Side-chain replacements in a minibinder against an SMI1/KNR4 family protein

The target is an SMI1/KNR4 family protein from Bacillales: MDSNYNCFIKICFISGDFQCDVSSDTQLFSFKSGIGFIAIPHFFSTLSSLYKGEIHEEKLYCHGNEDYYIFSSDGSNLNIEHIAHYPEDNFTYQFKLTEYIKAICIGFQNYLQQLEQKEILPLKMQEQAHPLENEVLAAFHDFSLLLNR

The starting binder is a helical minibinder of 94 residues: SRRERLRRKIEDLIDDILDLADKVRKTGDHREVMRYLARAYKDIFKAAKNVRRAKDIMPPEEVEELHKRLLVAAKQIANLAFERLTPSEIREVQ

The two are predicted to dock like this:
């Protein structure tokens, strides 16, 4: 599976901070949230529902500050508004929805494989609220199957 | 002190989150479940913001303690949302 976009995943295990960067030749959008075990499943669920046409718009929070994102789609294009605070600003990004999802599937899978190679995964003890707890990994699994439909 | 006031604010938010979790467990009324979970997520977001601010005025070990307590409380809310709500409703309360 290939994508026209690149995806980089960063997770801080101590803080639970999640960052998902997707880049094209002209844009870089960074999705950031400070509560990964909530934000990661919500992020995957939102993209899945946009792809299936179950919703056309959803708000996603940067847990830890007042910023938020508005993801919207007509089924082909994904539009992202980043509503920034301090200073107040609004940034917009546009991707092809399918390519955005492909990039994340590839990027997140590669990230997990790197953690397995470092013997960080599987987690030796399931810490409550870990950003890569079993429920989060299950959410990714379901997300990764999205494009097989 | 400024440190003590911020710590108390965070602790009060965590206590409210836990009280809301209790209320969700005790009610069979779906409208109340939705209302309590929405309030709980709002408190989680506010507490997370204040924990981030605490990094400027508290020792790192104190911030880490408060952050861990917040995550434990937030996990109870997330578990209840998963148990009681559809995926669409979970997105709605967040």
């Amino acid at each position: 599976m290939d994508s026209n976009y690149n995806c980089f995943i960063k997770i801080c295990f101590i803080s639970g901070d999640f960052q998902c960067d997707v880049s094209s030749d002209t844009q870089l959008f960074s999705f950031k949230s400070g509560i990964g075990f909530i934000a990661i499943p919500h992020f995957f669920s939102t993209l899945s529902s946009l792809y299936k046409g179950e919703i056309h718009e959803e708000k996603l929070y940067c847990h830890g500050n007042e910023d938020y994102y508005i993801f919207s789609s007509d089924g082909s294009n994904l539009n992202i508004e980043h509503i920034a605070h301090y200073p107040e600003d609004n940034f917009t990004y546009q991707f092809k929805l399918t390519e955005y999802i492909k990039a994340i599937c590839i990027g997140f899978q590669n990230y997990l494989q790197q953690l397995e190679q470092k013997e960080i995964l599987p987690l030796k003890m399931q810490e409550q609220a870990h950003p890569l707890e079993n429920e989060v990994l299950a959410a990714f699994h379901d997300f990764s199957l999205l494009l097989n439909r | 002190s400024r440190r003590e006031r911020l710590r108390r604010k965070i602790e009060d938010l965590i206590d409210d989150i836990l009280d809301l979790a209790d209320k969700v467990r005790k009610t069979g009324d779906h409208r109340e479940v939705m209302r309590y979970l929405a309030r709980a997520y709002k408190d989680i977001f506010k507490a997370a913001k204040n924990v981030r601010r605490a990094k400027d005025i508290m020792p790192p070990e104190e911030v880490e303690e408060l952050h861990k307590r917040l995550l434990v409380a937030a996990k109870q809310i997330a578990n209840l949302a998963f148990e009681r709500l559809t995926p669409s409703e979970i997105r709605e309360v967040q």

The site on the target combines a hydrophobic patch (I35, F37, I38), polar helix residues (H42, S45, S49) and a strand and loop running from Y61 to D67. Its acidic residues include D17, E66, E133 and E135. All structures and binding outcomes described here are computational estimates, and none has been measured. Each candidate is made from the current lead, initially the starting binder, and compared with it. Replacements always refer to binder residues.

Candidate 1. The K75L mutant is predicted to bind far less avidly than the current lead. In binder helix 3, K75 lies against target F37, Q128 and A129 and forms salt bridges with target E133 and E135. With leucine, the binder cannot be placed reliably. Leucine offers hydrocarbon surface but no charge, so the loss of the salt bridges is a likely cause.

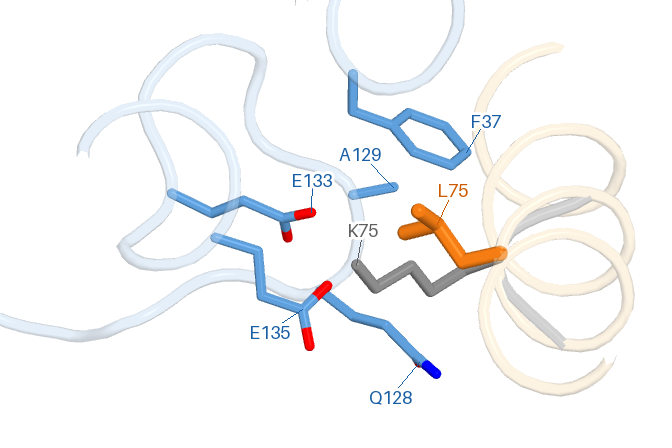
K75L overlaid on the earlier pose near target F37, E133 and E135, with the old side chain gray, the new one orange and target residues blue. Here and below, any dashes link polar atoms that lie close in one sampled model; the text goes by what most predictions agree on, which may be fewer bonds.

Candidate 2. A74L yields a binder expected to grip the target much less firmly. A74, in binder helix 3, only grazes target F37 and I38, and the leucine variant has no dependable binding geometry. Although a larger nonpolar group suits such neighbours chemically, there may be too little room for it.

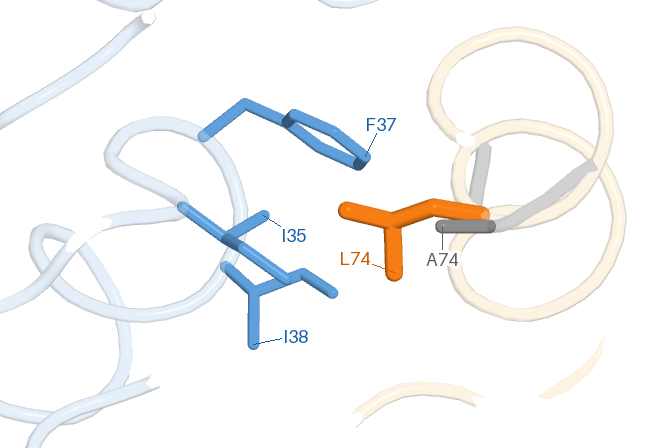
A74L overlaid on the earlier pose, with target I35, F37 and I38.

Candidate 3. With A74F in place, predicted binding is far worse. An aromatic ring replaces the methyl group beside target F37 and I38, and again no convincing complex emerges. That both a branched and a flat side chain fare badly suggests a limit on size at this position.

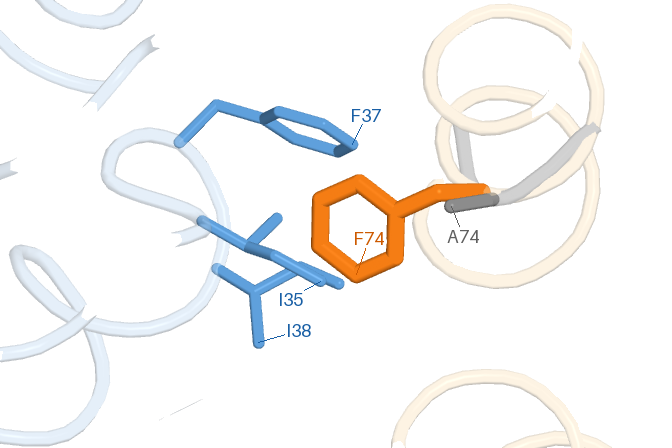
A74F overlaid on the earlier pose, with target I35, F37 and I38.

Candidate 4. R91Y renders the binder much less potent in modelled binding. R91, in binder helix 4, hydrogen-bonds to target S45 and S49, whereas the variant's placement is uncertain. Tyrosine's single hydroxyl on a rigid ring probably cannot substitute for arginine's flexible reach and multiple donors.

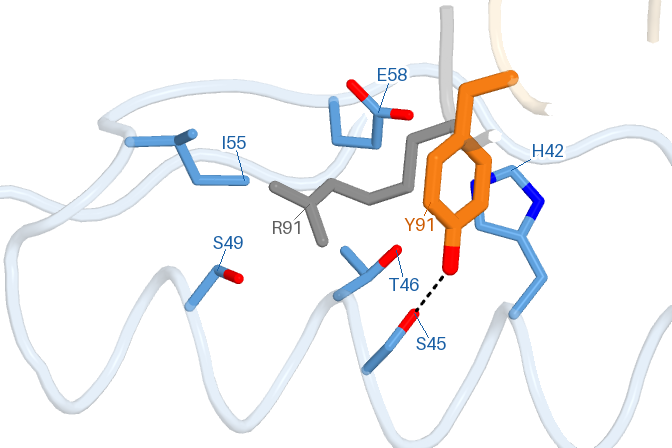
R91Y among target residues including H42, S45 and S49.

Candidate 5. The L71V+Q94T variant is computed to engage the target less strongly than the current lead. In binder helix 3, L71 rests on target F37, while the shorter valine meets target A129 instead. The binder's terminal Q94 packs against and hydrogen-bonds to target H42, while threonine only brushes target H42 and Y61. Elsewhere, binder R53 gains a salt bridge to target E66, and binder K75 trades its bridge to target E135 for hydrogen bonds to the backbone of target Q128 and H130. These gains apparently fall short, and neither replacement can be blamed alone.

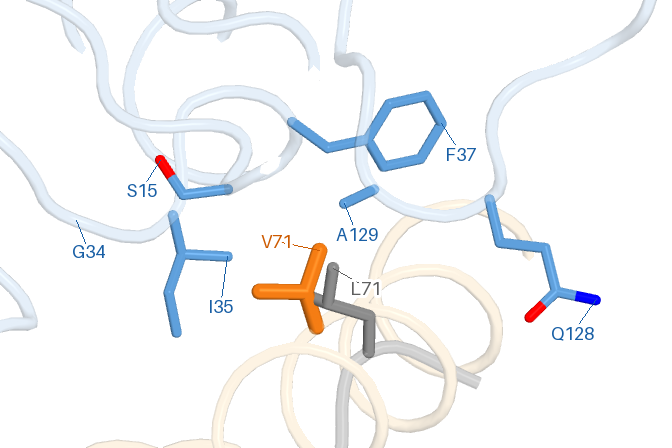
L71V among target residues including I35, F37 and A129.

Candidate 6. According to the model, K75A+R91A likely diminishes binding sharply. Alanine can supply neither the salt bridges from binder K75 to target E133 and E135 nor the hydrogen bonds from binder R91 to target S45 and S49. No reliable complex is found, in keeping with the single replacements at both positions. The starting binder remains the current lead.

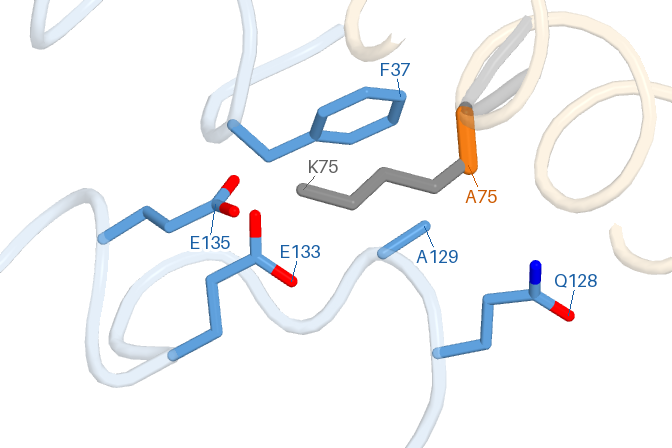
K75A overlaid on the earlier pose near target F37, E133 and E135.

Candidate 7. The F45Y mutant is predicted to bind more avidly, and it becomes the current lead. In binder helix 2, F45 sits against target Y61 and H63. Tyrosine keeps the first contact, gives up the second and adds a hydrogen bond to the backbone of target E66. The gain plausibly comes from the hydroxyl, which finds a polar partner while the ring continues to pack.

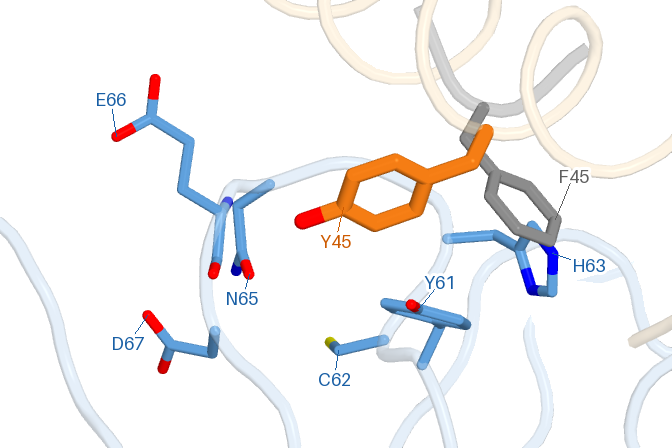
F45Y among target residues including Y61, H63 and E66.

Candidate 8. R31E yields a binder expected to grip about as firmly as the current lead, and it is not carried forward. Neither side chain at this position in binder helix 2 makes lasting contact with the target, which probably explains why even a charge reversal is tolerated.

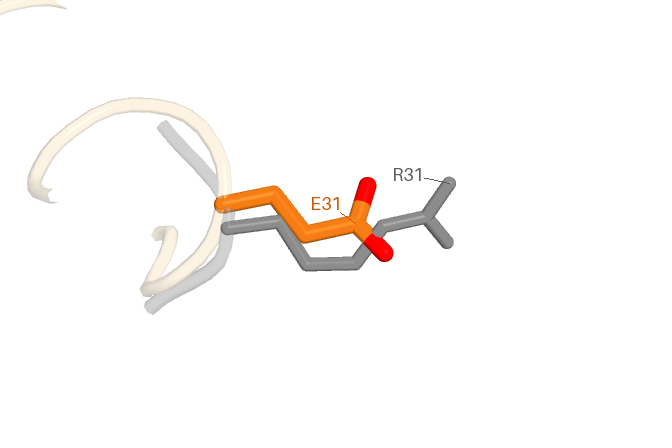
R31E, with no target residue near enough to draw.

Candidate 9. With Y41T+F82S in place, modelled binding is far worse. Binder Y41, in helix 2, leans on target I38, and binder F82, in helix 3, on target E135. The variant cannot be positioned with confidence. Exchanging both rings for small polar groups presumably removes useful packing, though the share of each is unknown.

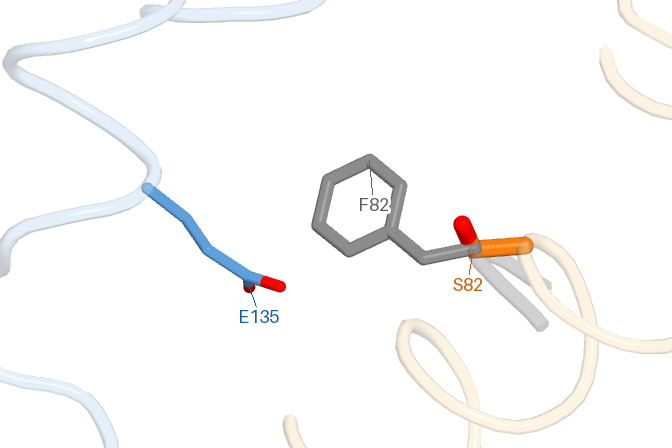
F82S beside target E135.

Candidate 10. Y45F+S88A renders the binder less potent in predicted binding. Phenylalanine at binder position 45 again touches target Y61 and H63 but loses the hydrogen bond to the target E66 backbone. Position 88, in binder helix 4, has no persistent contact as serine or alanine. Given candidate 7, the missing hydroxyl is the likelier cause, and Y45 is retained.

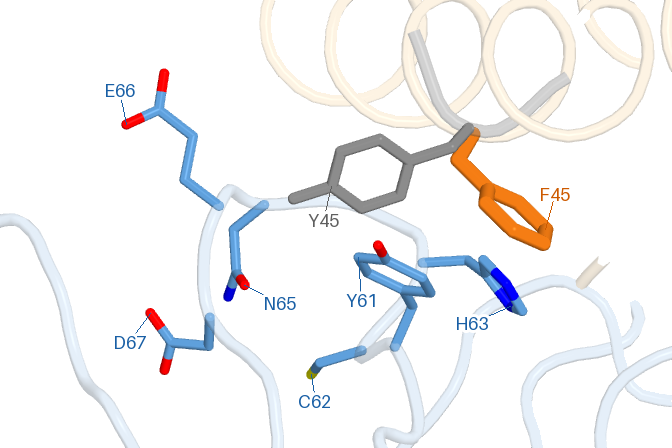
Y45F among target residues including Y61, H63 and E66.

Candidate 11. The A48Q+A74Y variant is computed to engage the target far less strongly. In the current lead, A48 of helix 2 sits against target H63, and A74 lightly touches target F37 and I38. Enlarging both leaves no trustworthy arrangement. Crowding at binder position 74 would fit candidates 2 and 3, so little can be concluded about A48Q itself.

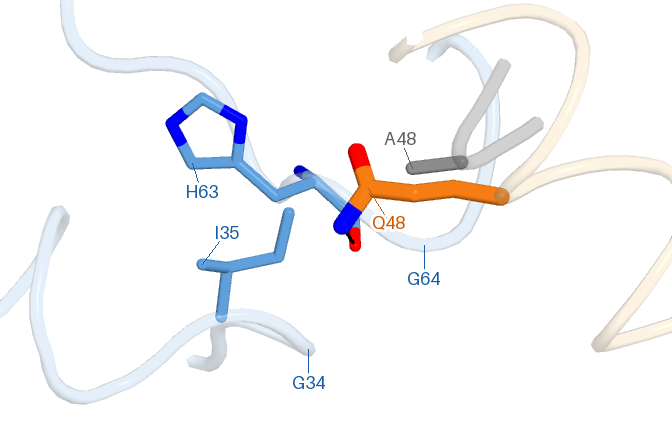
A48Q with target G34, I35, H63 and G64.

Candidate 12. The model suggests that K55R has essentially no effect on binding. K55, in binder helix 2, has no regular partner on the target, and arginine merely skims target S15. Keeping the charge at the rim of the interface appears to change little, and the replacement is not kept.

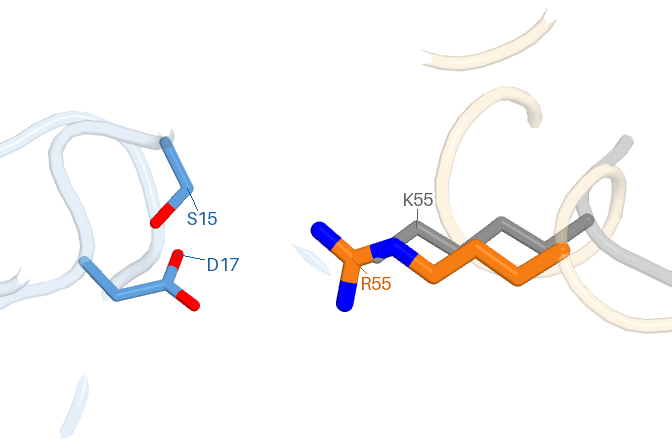
K55R with target S15 and D17.

Candidate 13. The Y41R+K49R mutant is expected to bind far less avidly. In binder helix 2, Y41 contacts target I38, while K49 lies along target N65 and E66 and forms a salt bridge with the latter. The variant's binding geometry is unresolved. Arginine at 41 would bring charge to a hydrophobic contact, and at 49 it preserves charge but alters shape. Either could contribute.

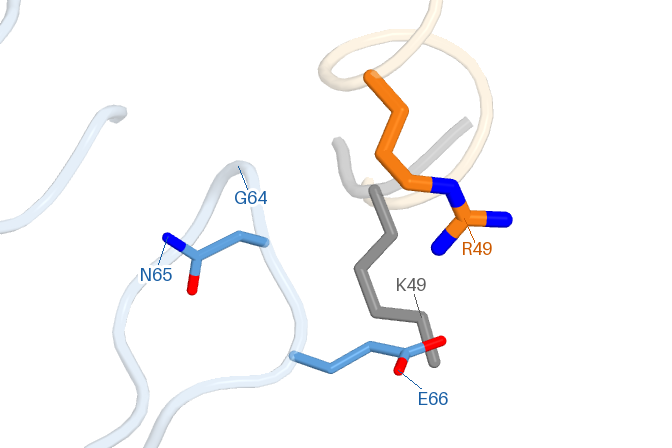
K49R with target G64, N65 and E66.

Candidate 14. A48L+N79A yields a binder predicted to grip much less firmly. Binder A48 abuts target H63, and N79, in binder helix 3, makes only glancing contact with target Q128 and E135. No dependable complex results. Bulk at position 48 may hold the helix away from the target, as is also possible in candidate 11, but neither candidate tests that position alone.

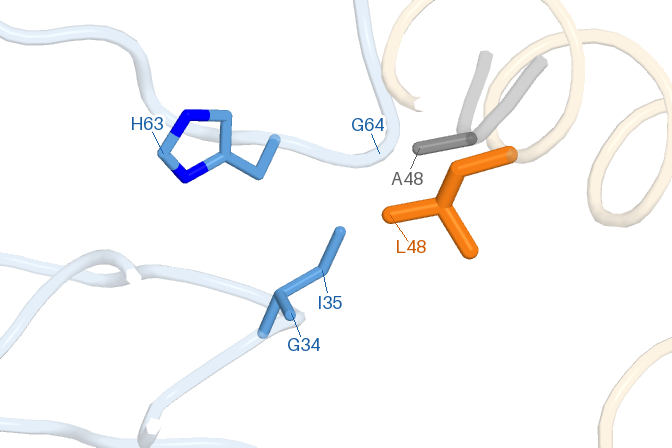
A48L with target G34, I35, H63 and G64.

Candidate 15. With Q94A in place, computed binding is far worse. Alanine loses glutamine's hydrogen bond and close packing with target H42 and only grazes target H42 and Y61. Binder A74 gains contact with target F37, evidently without compensating. This single replacement points to a real role for the terminal glutamine, although the contacts do not explain why the loss is larger than in candidate 5.

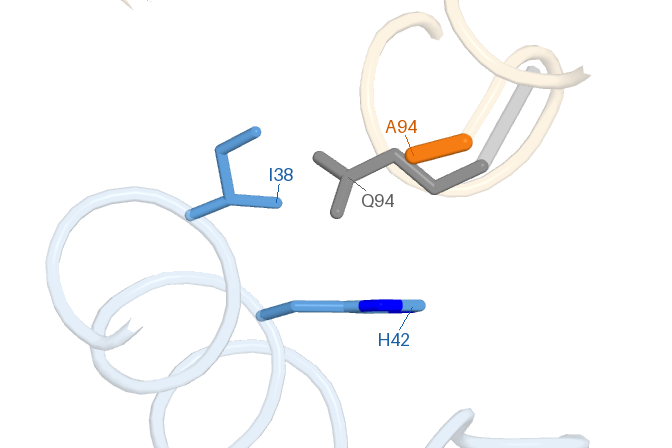
Q94A with target I38 and H42.

Candidate 16. H67K+E92K renders the binder far more potent in predicted binding, and both replacements join F45Y in the current lead. H67, in binder helix 3, hydrogen-bonds to the backbone of target S15. Lysine keeps that bond, adds one to the backbone of target G34 and forms a salt bridge with target D17. Position 92, in binder helix 4, has no sustained contact before or after. The contacts point to the long, charged K67, but the replacements are not tested separately, and K92 might help through longer-range attraction to the acidic site.

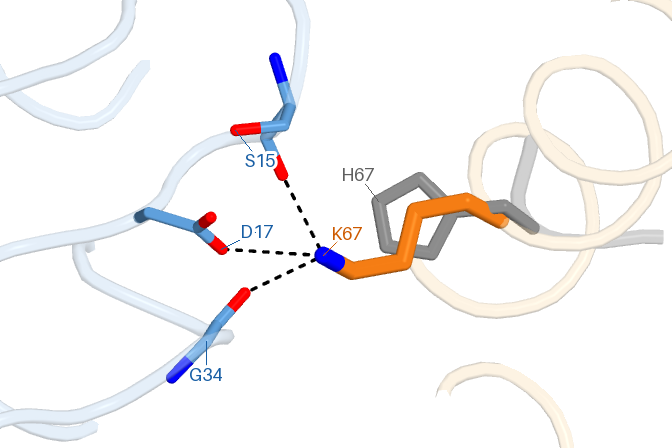
H67K with target S15, D17 and G34.

Candidate 17. The I44Q+R52H variant is modelled to engage the target far less strongly than the current lead. In binder helix 2, I44 rests against target I38 and R52 against target G64. The variant has no reliable placement. Glutamine would make a hydrophobic contact polar, and histidine may be too short to reach the target loop, but their effects cannot be separated.

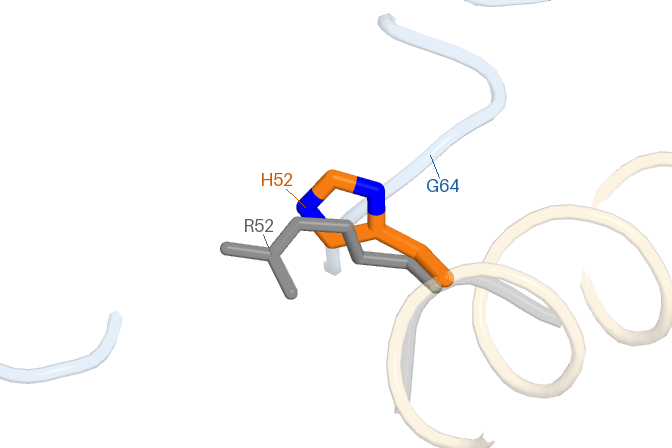
R52H overlaid on the earlier pose, with target G64.

The best design is candidate 16, which carries F45Y+H67K+E92K. Its interface is modelled with confidence, and it is predicted to bind far better than the starting binder.

Its sequence is: SRRERLRRKIEDLIDDILDLADKVRKTGDHREVMRYLARAYKDIYKAAKNVRRAKDIMPPEEVEELKKRLLVAAKQIANLAFERLTPSEIRKVQ

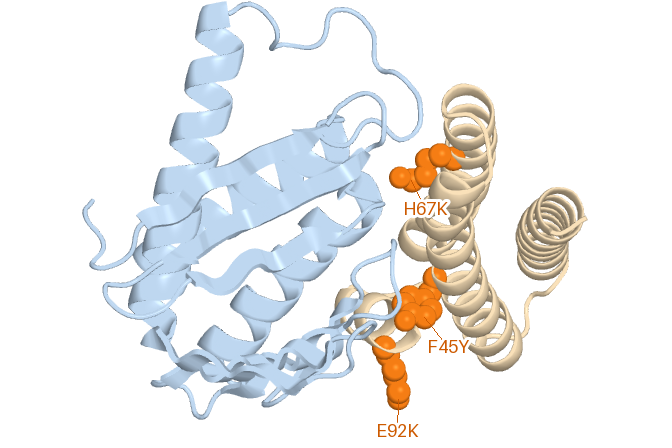
The final complex, with the target pale blue, the binder pale orange and the side chains from F45Y+H67K+E92K as orange spheres.

Against this target, the predictions favor a binder that covers the hydrophobic patch and meets the acidic residues with long, positively charged side chains. Binder Y41 and I44 supply nonpolar surface for target I38, binder L71 for target I35 and F37, and binder A78 for target F37. Binder K67 pairs with target D17, binder K75 with target E133 and E135, and binder K49 and R53 with target E66.

They also favor hydrogen-bonding groups with enough reach: tyrosine at binder position 45 for the target E66 backbone, arginine at 91 for target S45 and S49, and glutamine at 94 for target H42. The clearest things to avoid in the binder are bulk at 74, loss of charge at 75, and loss of the hydrogen bonds at 45, 91 and 94. Paired replacements suggest, less firmly, keeping position 48 small and preserving the packing at 41, 44, 52, 71 and 82. Binder positions 31 and 55 tolerate the replacements tried, with no predicted gain.